Side-chain variants of a minibinder against a Bacillus phage head closure protein

The target is a phage head closure protein from Bacillus, with the sequence: MNPAEFNTRITIFKVQNQKDPKTKLPTKTTEFLTKTWAEVIDTSAKMFLQAAAAHLEYATLIKIPYIRNVKIKSGYEVEFEGIMYTIELVKPDLKTKKSIILQCKEVV

The starting minibinder has the sequence: SDVENMSPGAKAARKAELIAELRALRALKLKLFRRDASLLDQIDEIEKEGGGDQGRKAELQRQYQATLAQAIKNLNAIYRTQAMIKALN

This is the structural model for those sequences.
């Protein structure tokens, strides 16, 4: 793992689906999970075309170091620089096995 | 429910109000997270300089936590507003 590659601070939020007790409508609540340094990996033209062919929008890969005692799950959210992302998949980094790749989609 | 009893015109008017509220909440979201980033940058600068002014660092940390709490309330308001808009579709 090369710490110099982790040059972006991100915030990860735990997100839970629930019903609003007043309106009874399905909604989400969020709470702080962790803040960590990350590498935001631009999707190459090749990866973008693969995502579009699967009827997915643009996917953003965010690499973070493994964080002991923190469980990061699909459906949680990431923020950096004011932009929110939903974590679609949490994948191990097969090269180092000491980091995690978050496959994210921007929340519009 | 109350939504099923609304006229199409009342639904459209309510939806427009919620869309305007959502736009304002998203603008506030950007301000709050930009403020958090600025506060963290200032804390990092103090740490990089050997951490000399611990009183200022502690004050910045308090401001960061307060702003983060506001950002979380703002996100929850965004989610509730989105759910209300969806119920009017």
């Amino acid at each position: 793992m090369n710490p110099a590659e982790f040059n972006t601070r991100i915030t990860i939020f735990k997100v839970q689906n629930q019903k609003d007790p007043k309106t009874k409508l399905p909604t989400k609540t969020t709470e702080f999970l962790t803040k960590t340094w990350a590498e935001v990996i631009d999707t190459s033209a090749k990866m973008f075309l693969q995502a579009a062919a699967a009827h997915l929008e643009y996917a953003t890969l965010i690499k973070i170091p493994y964080i002991r005692n923190v469980k990061i799950k699909s459906g949680y959210e990431v923020e950096f620089e004011g932009i929110m992302y939903t974590i679609e998949l949490v994948k191990p980094d097969l090269k180092t096995k000491k980091s995690i790749i978050l496959q994210c989609k921007e929340v519009v | 429910s109350d939504v099923e009893n609304m006229s199409p015109g009342a639904k459209a008017a309510r939806k427009a109000e919620l869309i305007a509220e959502l736009r304002a909440l998203r603008a506030l979201k950007l301000k709050l997270f930009r403020r958090d980033a600025s506060l963290l940058d200032q804390i990092d600068e103090i740490e990089k300089e050997g951490g000399g002014d611990q009183g200022r660092k502690a004050e910045l940390q308090r401001q960061y936590q307060a702003t983060l709490a506001q950002a979380i309330k703002n996100l929850n308001a965004i989610y509730r507003t989105q759910a209300m808009i969806k119920a009017l579709n």

All structures and outcomes described here are computed predictions, and none has been measured in an experiment.

The first design makes the swap Y79W in helix 2 of the starting binder, which serves as the reference until a variant outranks it. Tyr79 lies against target Lys28 and Thr30, with a hydrogen bond to Glu77 and a backbone hydrogen bond to Thr27. The design is far inferior by the score. It cannot be placed reliably on the target, perhaps because tryptophan lacks the hydroxyl and shape that suit tyrosine to this site.

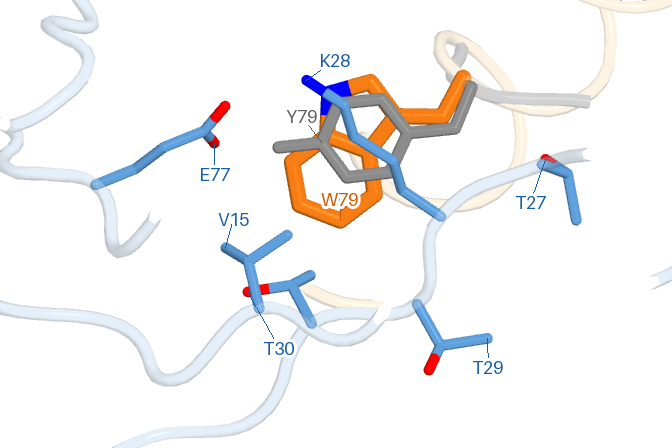
Y79W laid onto the reference pose, with the old side chain gray, the new one orange and target residues, including Thr27, Lys28, Thr30 and Glu77, blue. The close-ups each come from a single predicted structure, whose polar contacts are dashed; the text follows the consensus of the predictions, so the two can differ.

In the same helix, Y64E replaces a tyrosine that rests on target Lys35 and hydrogen-bonds to it. By the score this design is far superior, and it becomes the reference. Glu64 only grazes the lysine, but binder Asp36 gains a salt bridge to it. Exchanging the ring for a carboxylate probably gives the lysine a more favorable, acidic setting.

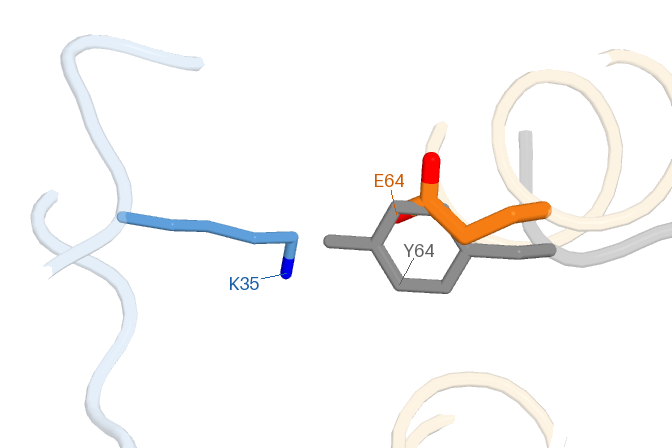
The Y64E swap beside target Lys35.

L40R alters a helix 1 leucine that lies against target Arg9 and Lys35. The result is far inferior to the reference. Arg40 still touches target Arg9, bringing like charges together, and binder Asp41 loses its salbridge partner in that arginine. Binder Leu68 and Ile72 also lose some packing, although Asn76 gains a hydrogen bond to target Thr30. Charge repulsion is the likely cause.

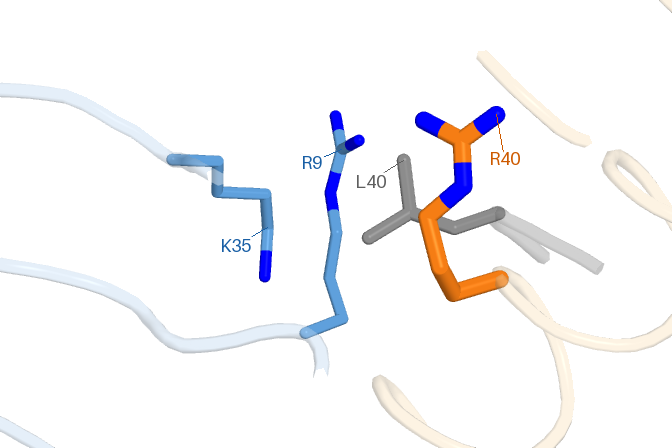
L40R with target Arg9 and Lys35.

L68R changes a helix 2 leucine that contacts the rings of target Phe13 and Phe32. The score places this design far below the reference, and no dependable binding pose emerges. A charged group is presumably hard to accommodate against an aromatic patch that a leucine can cover at little cost.

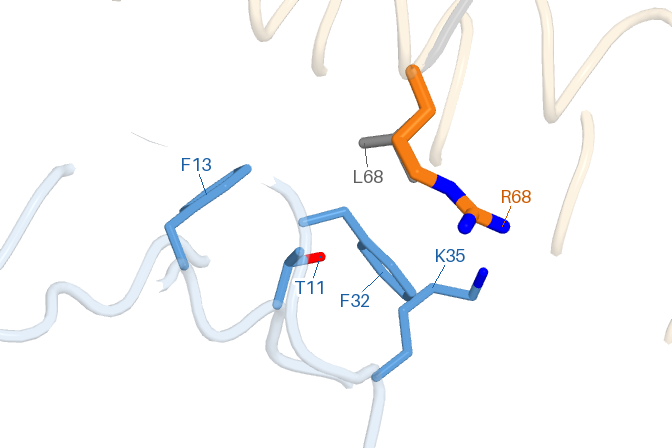
L68R near target Thr11, Phe13, Phe32 and Lys35.

Binder Leu75 sits against target Phe13, Thr30 and Met84, and L75I exchanges it for its isomer. The two designs are about level by the score, so leucine stays. Isoleucine reaches the same target residues, suggesting that the site tolerates different branching when size and nonpolar character are preserved.

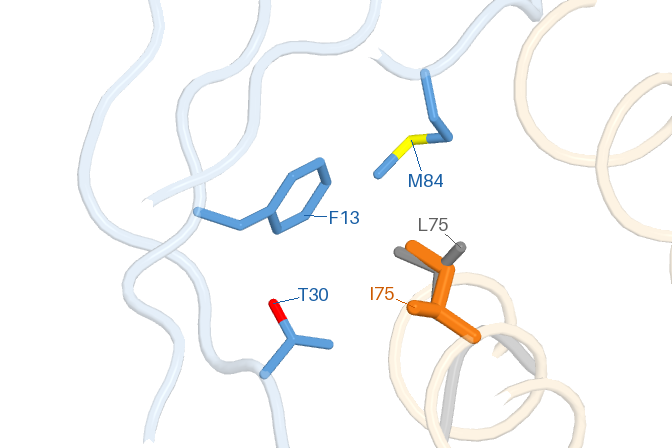
L75I with target Phe13, Thr30 and Met84.

Y79Q returns to the tyrosine that spans target Thr27, Lys28 and Thr30 and hydrogen-bonds to Glu77. This design is far inferior, and its position on the target is uncertain. Glutamine can form hydrogen bonds but has no ring. Taken with the tryptophan variant, it suggests that the site needs both the flat surface of tyrosine and the placement of its hydroxyl.

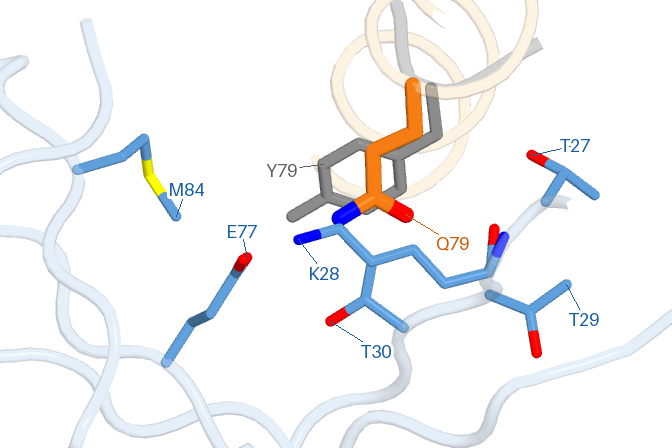
Y79Q laid onto the reference pose, near target Thr27, Lys28, Thr30 and Glu77.

L30N+L75H changes a leucine in each helix: Leu30 covers target Gly82, while Leu75 meets target Phe13, Thr30 and Met84. The pair is inferior by the score. Asn30 hardly reaches the glycine, and His75 gains a hydrogen bond to target Glu77 but leaves Phe13. Binder Lys29 also loses its packing against target Met84. Reduced nonpolar contact is a plausible cause, though the two swaps cannot be judged separately.

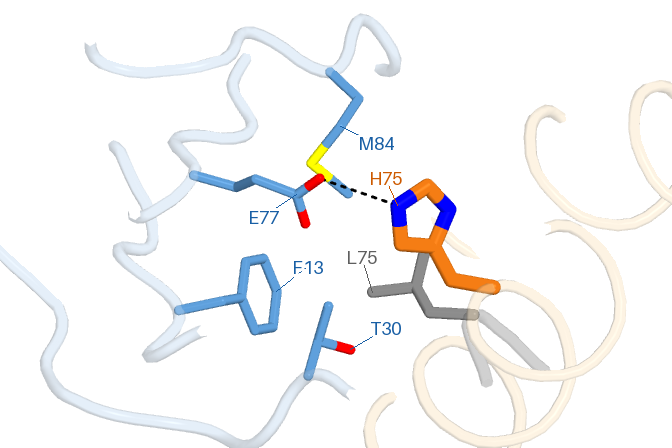
L75H among target Phe13, Thr30, Glu77 and Met84.

A71I+I72V alters neighbors in helix 2. Ala71 has no lasting contact with the target, whereas Ile72 touches target Phe13, Thr30 and Phe32. The design proves superior, and both swaps enter the reference. Ile71 now lies on target Phe13, Val72 keeps the old partners and adds target Glu31, and binder Leu68 shifts from target Phe13 to Lys35. Together the swaps may spread nonpolar bulk more suitably over the target's strands.

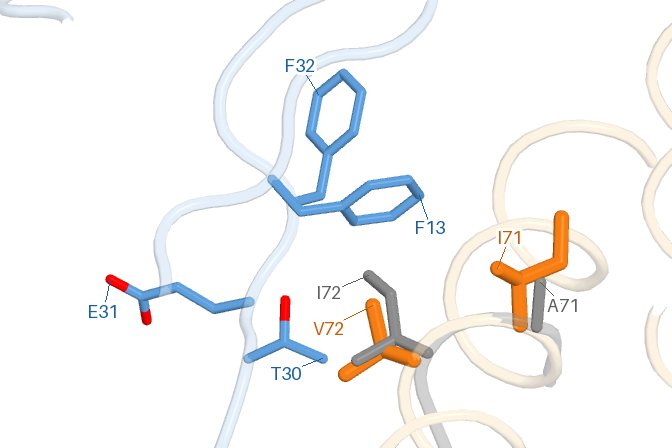
A71I+I72V with target Phe13, Thr30, Glu31 and Phe32.

F33W enlarges a helix 1 ring that contacts target Phe13, Glu79 and Met84. By the score, the variant is far inferior. Trp33 keeps target Glu79 but trades Phe13 and Met84 for Glu81 and Gly82, and binder Tyr79 loses contact with target Thr29. The indole appears not to fit the hydrophobic site that phenylalanine occupies.

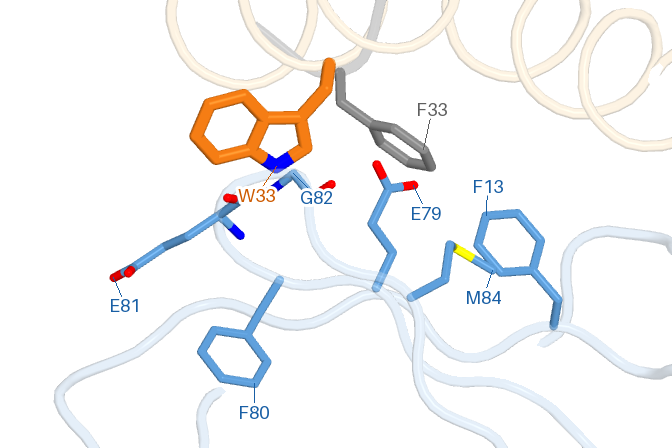
F33W near target Phe13, Glu79, Glu81, Gly82 and Met84.

M84Q concerns the binder's own Met84, a helix 2 residue that just brushes target Thr23 and Leu25. The score is essentially unchanged, and the swap is not retained. Gln84 remains in faint contact with target Leu25, consistent with a peripheral position that contributes little.

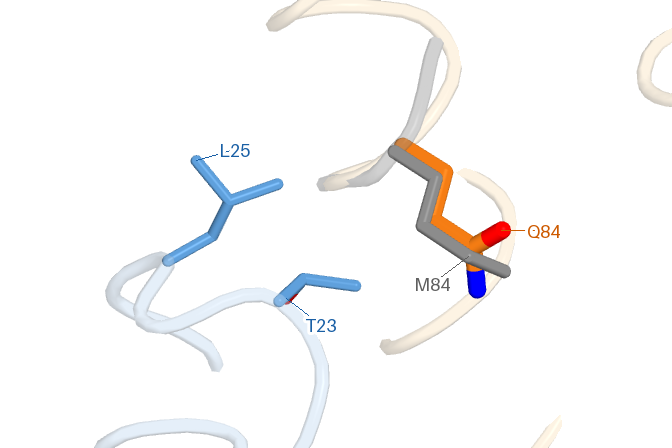
The binder swap M84Q beside target Thr23 and Leu25.

D36A replaces the helix 1 aspartate that forms a salt bridge with target Lys35. This design ranks as far inferior to the reference. Ala36 makes no stable contact, and binder Leu68 also parts from the lysine. The charge pair thus seems important, possibly in part because it holds the lysine where the leucine can reach it.

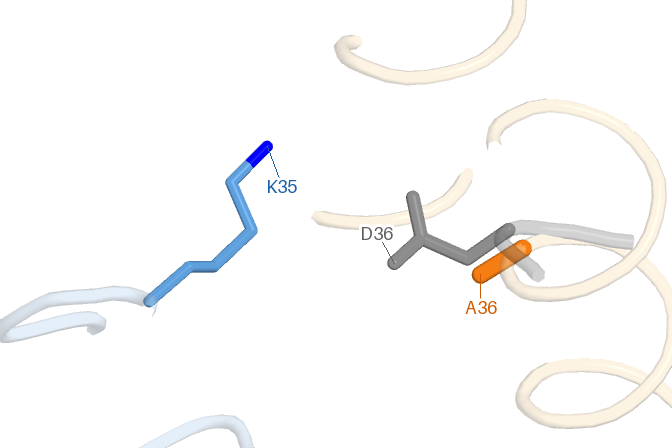
D36A with target Lys35.

E64Y restores the starting tyrosine in place of Glu64, which in the current reference has its own salt bridge to target Lys35. The reversal is inferior by the score. Tyr64 merely leans on the lysine, binder Leu68 loses contact with it, and binder Val72 withdraws from target Phe13 and Phe32. Both directions of this swap therefore point to a preference for an acid beside the lysine.

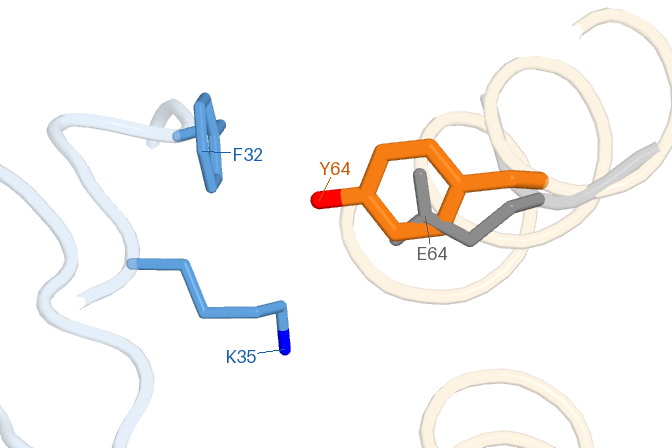
E64Y near target Phe32 and Lys35.

K29R keeps the positive charge of a helix 1 lysine that only skims target Met84. The design is superior by the score and takes over as the reference. Arg29 settles against the methionine, and binder Tyr79 adds packing against target Glu77. The longer reach and flat guanidinium group of arginine probably offer a better contact surface.

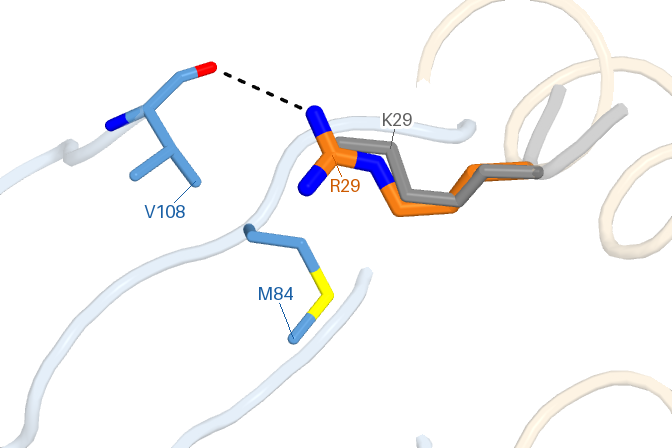
K29R with target Met84 and Val108.

L75W puts a large aromatic side chain where leucine meets target Phe13, Thr30 and Met84. A far inferior score results. Trp75 keeps those partners and adds target Glu77, while binder Asn76 and Ala83 gain contacts with target Thr29 and Thr27, respectively. These contacts do not explain the decline, although crowding by the larger ring is possible.

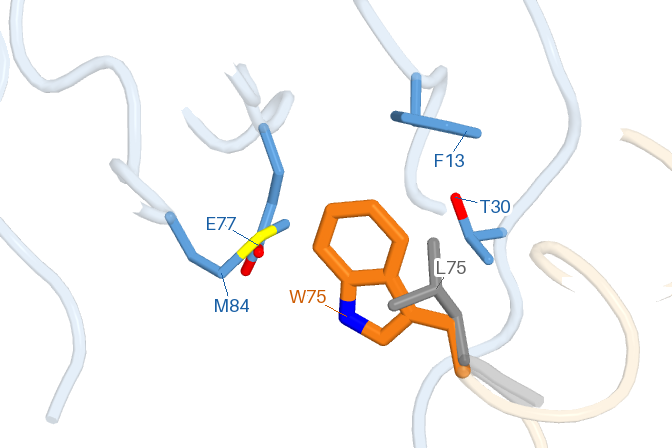
L75W among target Phe13, Thr30, Glu77 and Met84.

R29M+L30K replaces Arg29, which lies on target Met84, and Leu30, which lies on target Gly82. The combination is far inferior to the reference. Neither new side chain holds a contact with the target, though binder Asn76 picks up target Thr29. The loss of packing along helix 1 is probably responsible, but the share due to each swap is unknown.

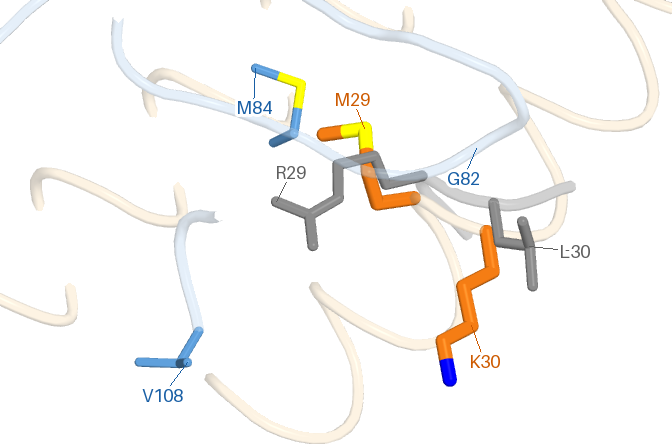
R29M+L30K near target Gly82, Met84 and Val108.

R26I exchanges a helix 1 arginine that makes only glancing contact with target Val108. The score is comparable to that of the reference, which keeps its arginine. Ile26 has no persistent partner on the target, so this outlying contact appears dispensable.

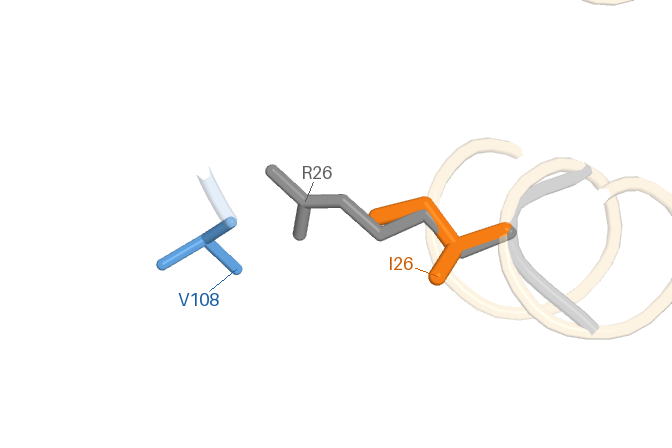
R26I beside target Val108.

L40P introduces proline at the leucine that rests against target Arg9 and Lys35. This design is inferior by the score. Pro40 makes no steady contact, and the salbridge from binder Asp41 to target Arg9 disappears. Binder Leu68 and Val72 lose target Lys35 and Phe13, respectively, while binder Phe33 gains target Gly82. Proline likely removes useful packing and, lacking a backbone amide hydrogen, may also distort the helix.

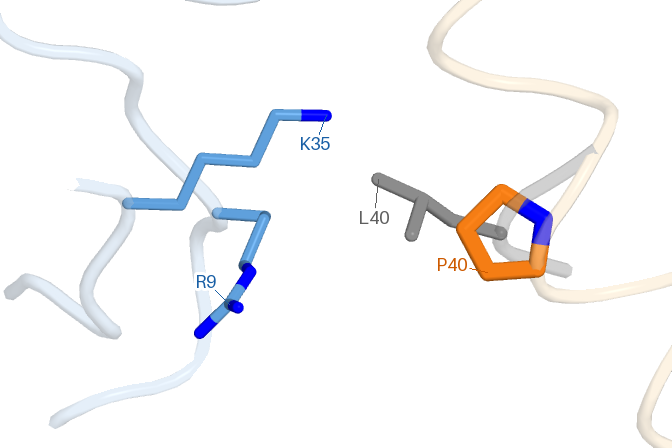
L40P with target Arg9 and Lys35.

F33Y+D41T adds a hydroxyl to the ring that touches target Phe13, Glu79 and Met84, and replaces an aspartate paired with target Arg9. By the score the design is far inferior. Tyr33 keeps target Glu79 and Met84 but exchanges Phe13 for Gly82, and Thr41 finds no stable partner. Either swap could be responsible, although the departure from target Phe13 echoes F33W.

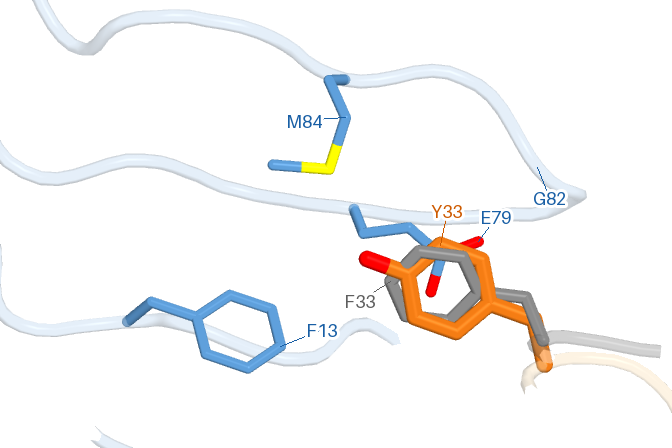
F33Y among target Phe13, Glu79, Gly82 and Met84.

The best design of the series carries K29R+Y64E+A71I+I72V, is far superior to the start by the score, and has a confidently predicted interface. Its sequence is: SDVENMSPGAKAARKAELIAELRALRALRLKLFRRDASLLDQIDEIEKEGGGDQGRKAELQRQEQATLAQIVKNLNAIYRTQAMIKALN

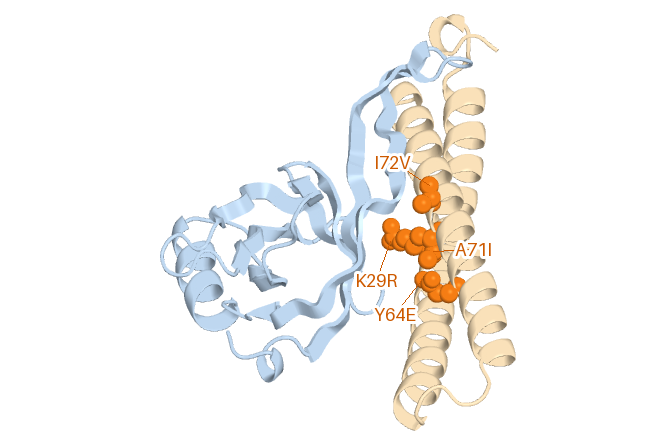
The whole final complex, with the target pale blue, the binder pale orange and the side chains that differ from the start shown as orange spheres.

Against this target, the predictions favor a closely fitted nonpolar center over target Phe13, Thr30, Phe32 and Met84. The binder supplies it with Phe33 and the aliphatic side chains of Leu68, Ile71, Val72 and Leu75, with isoleucine serving about equally at position 75. Alongside, binder Arg29 and Leu30 cover target Met84 and Gly82. Binder position 79 favors tyrosine, which both lies along a target strand and hydrogen-bonds to target Glu77. The target's basic residues call for acids: binder Asp36 and Glu64 near target Lys35, and binder Asp41 and Asp44 near target Arg9, with the binder's uncharged Leu40 touching both.

The predictions disfavor positive charge at binder positions 40 and 68, proline at 40, removal of the acid at 36, and tryptophan at 33, 75 or 79. Polar replacements for binder Leu30 are also suspect, though they appear only in paired swaps. Binder positions 26 and 84 tolerate the changes tried, whereas at the center of the interface, predicted binding seems to depend more on the fit of a side chain than on how many neighbors it touches.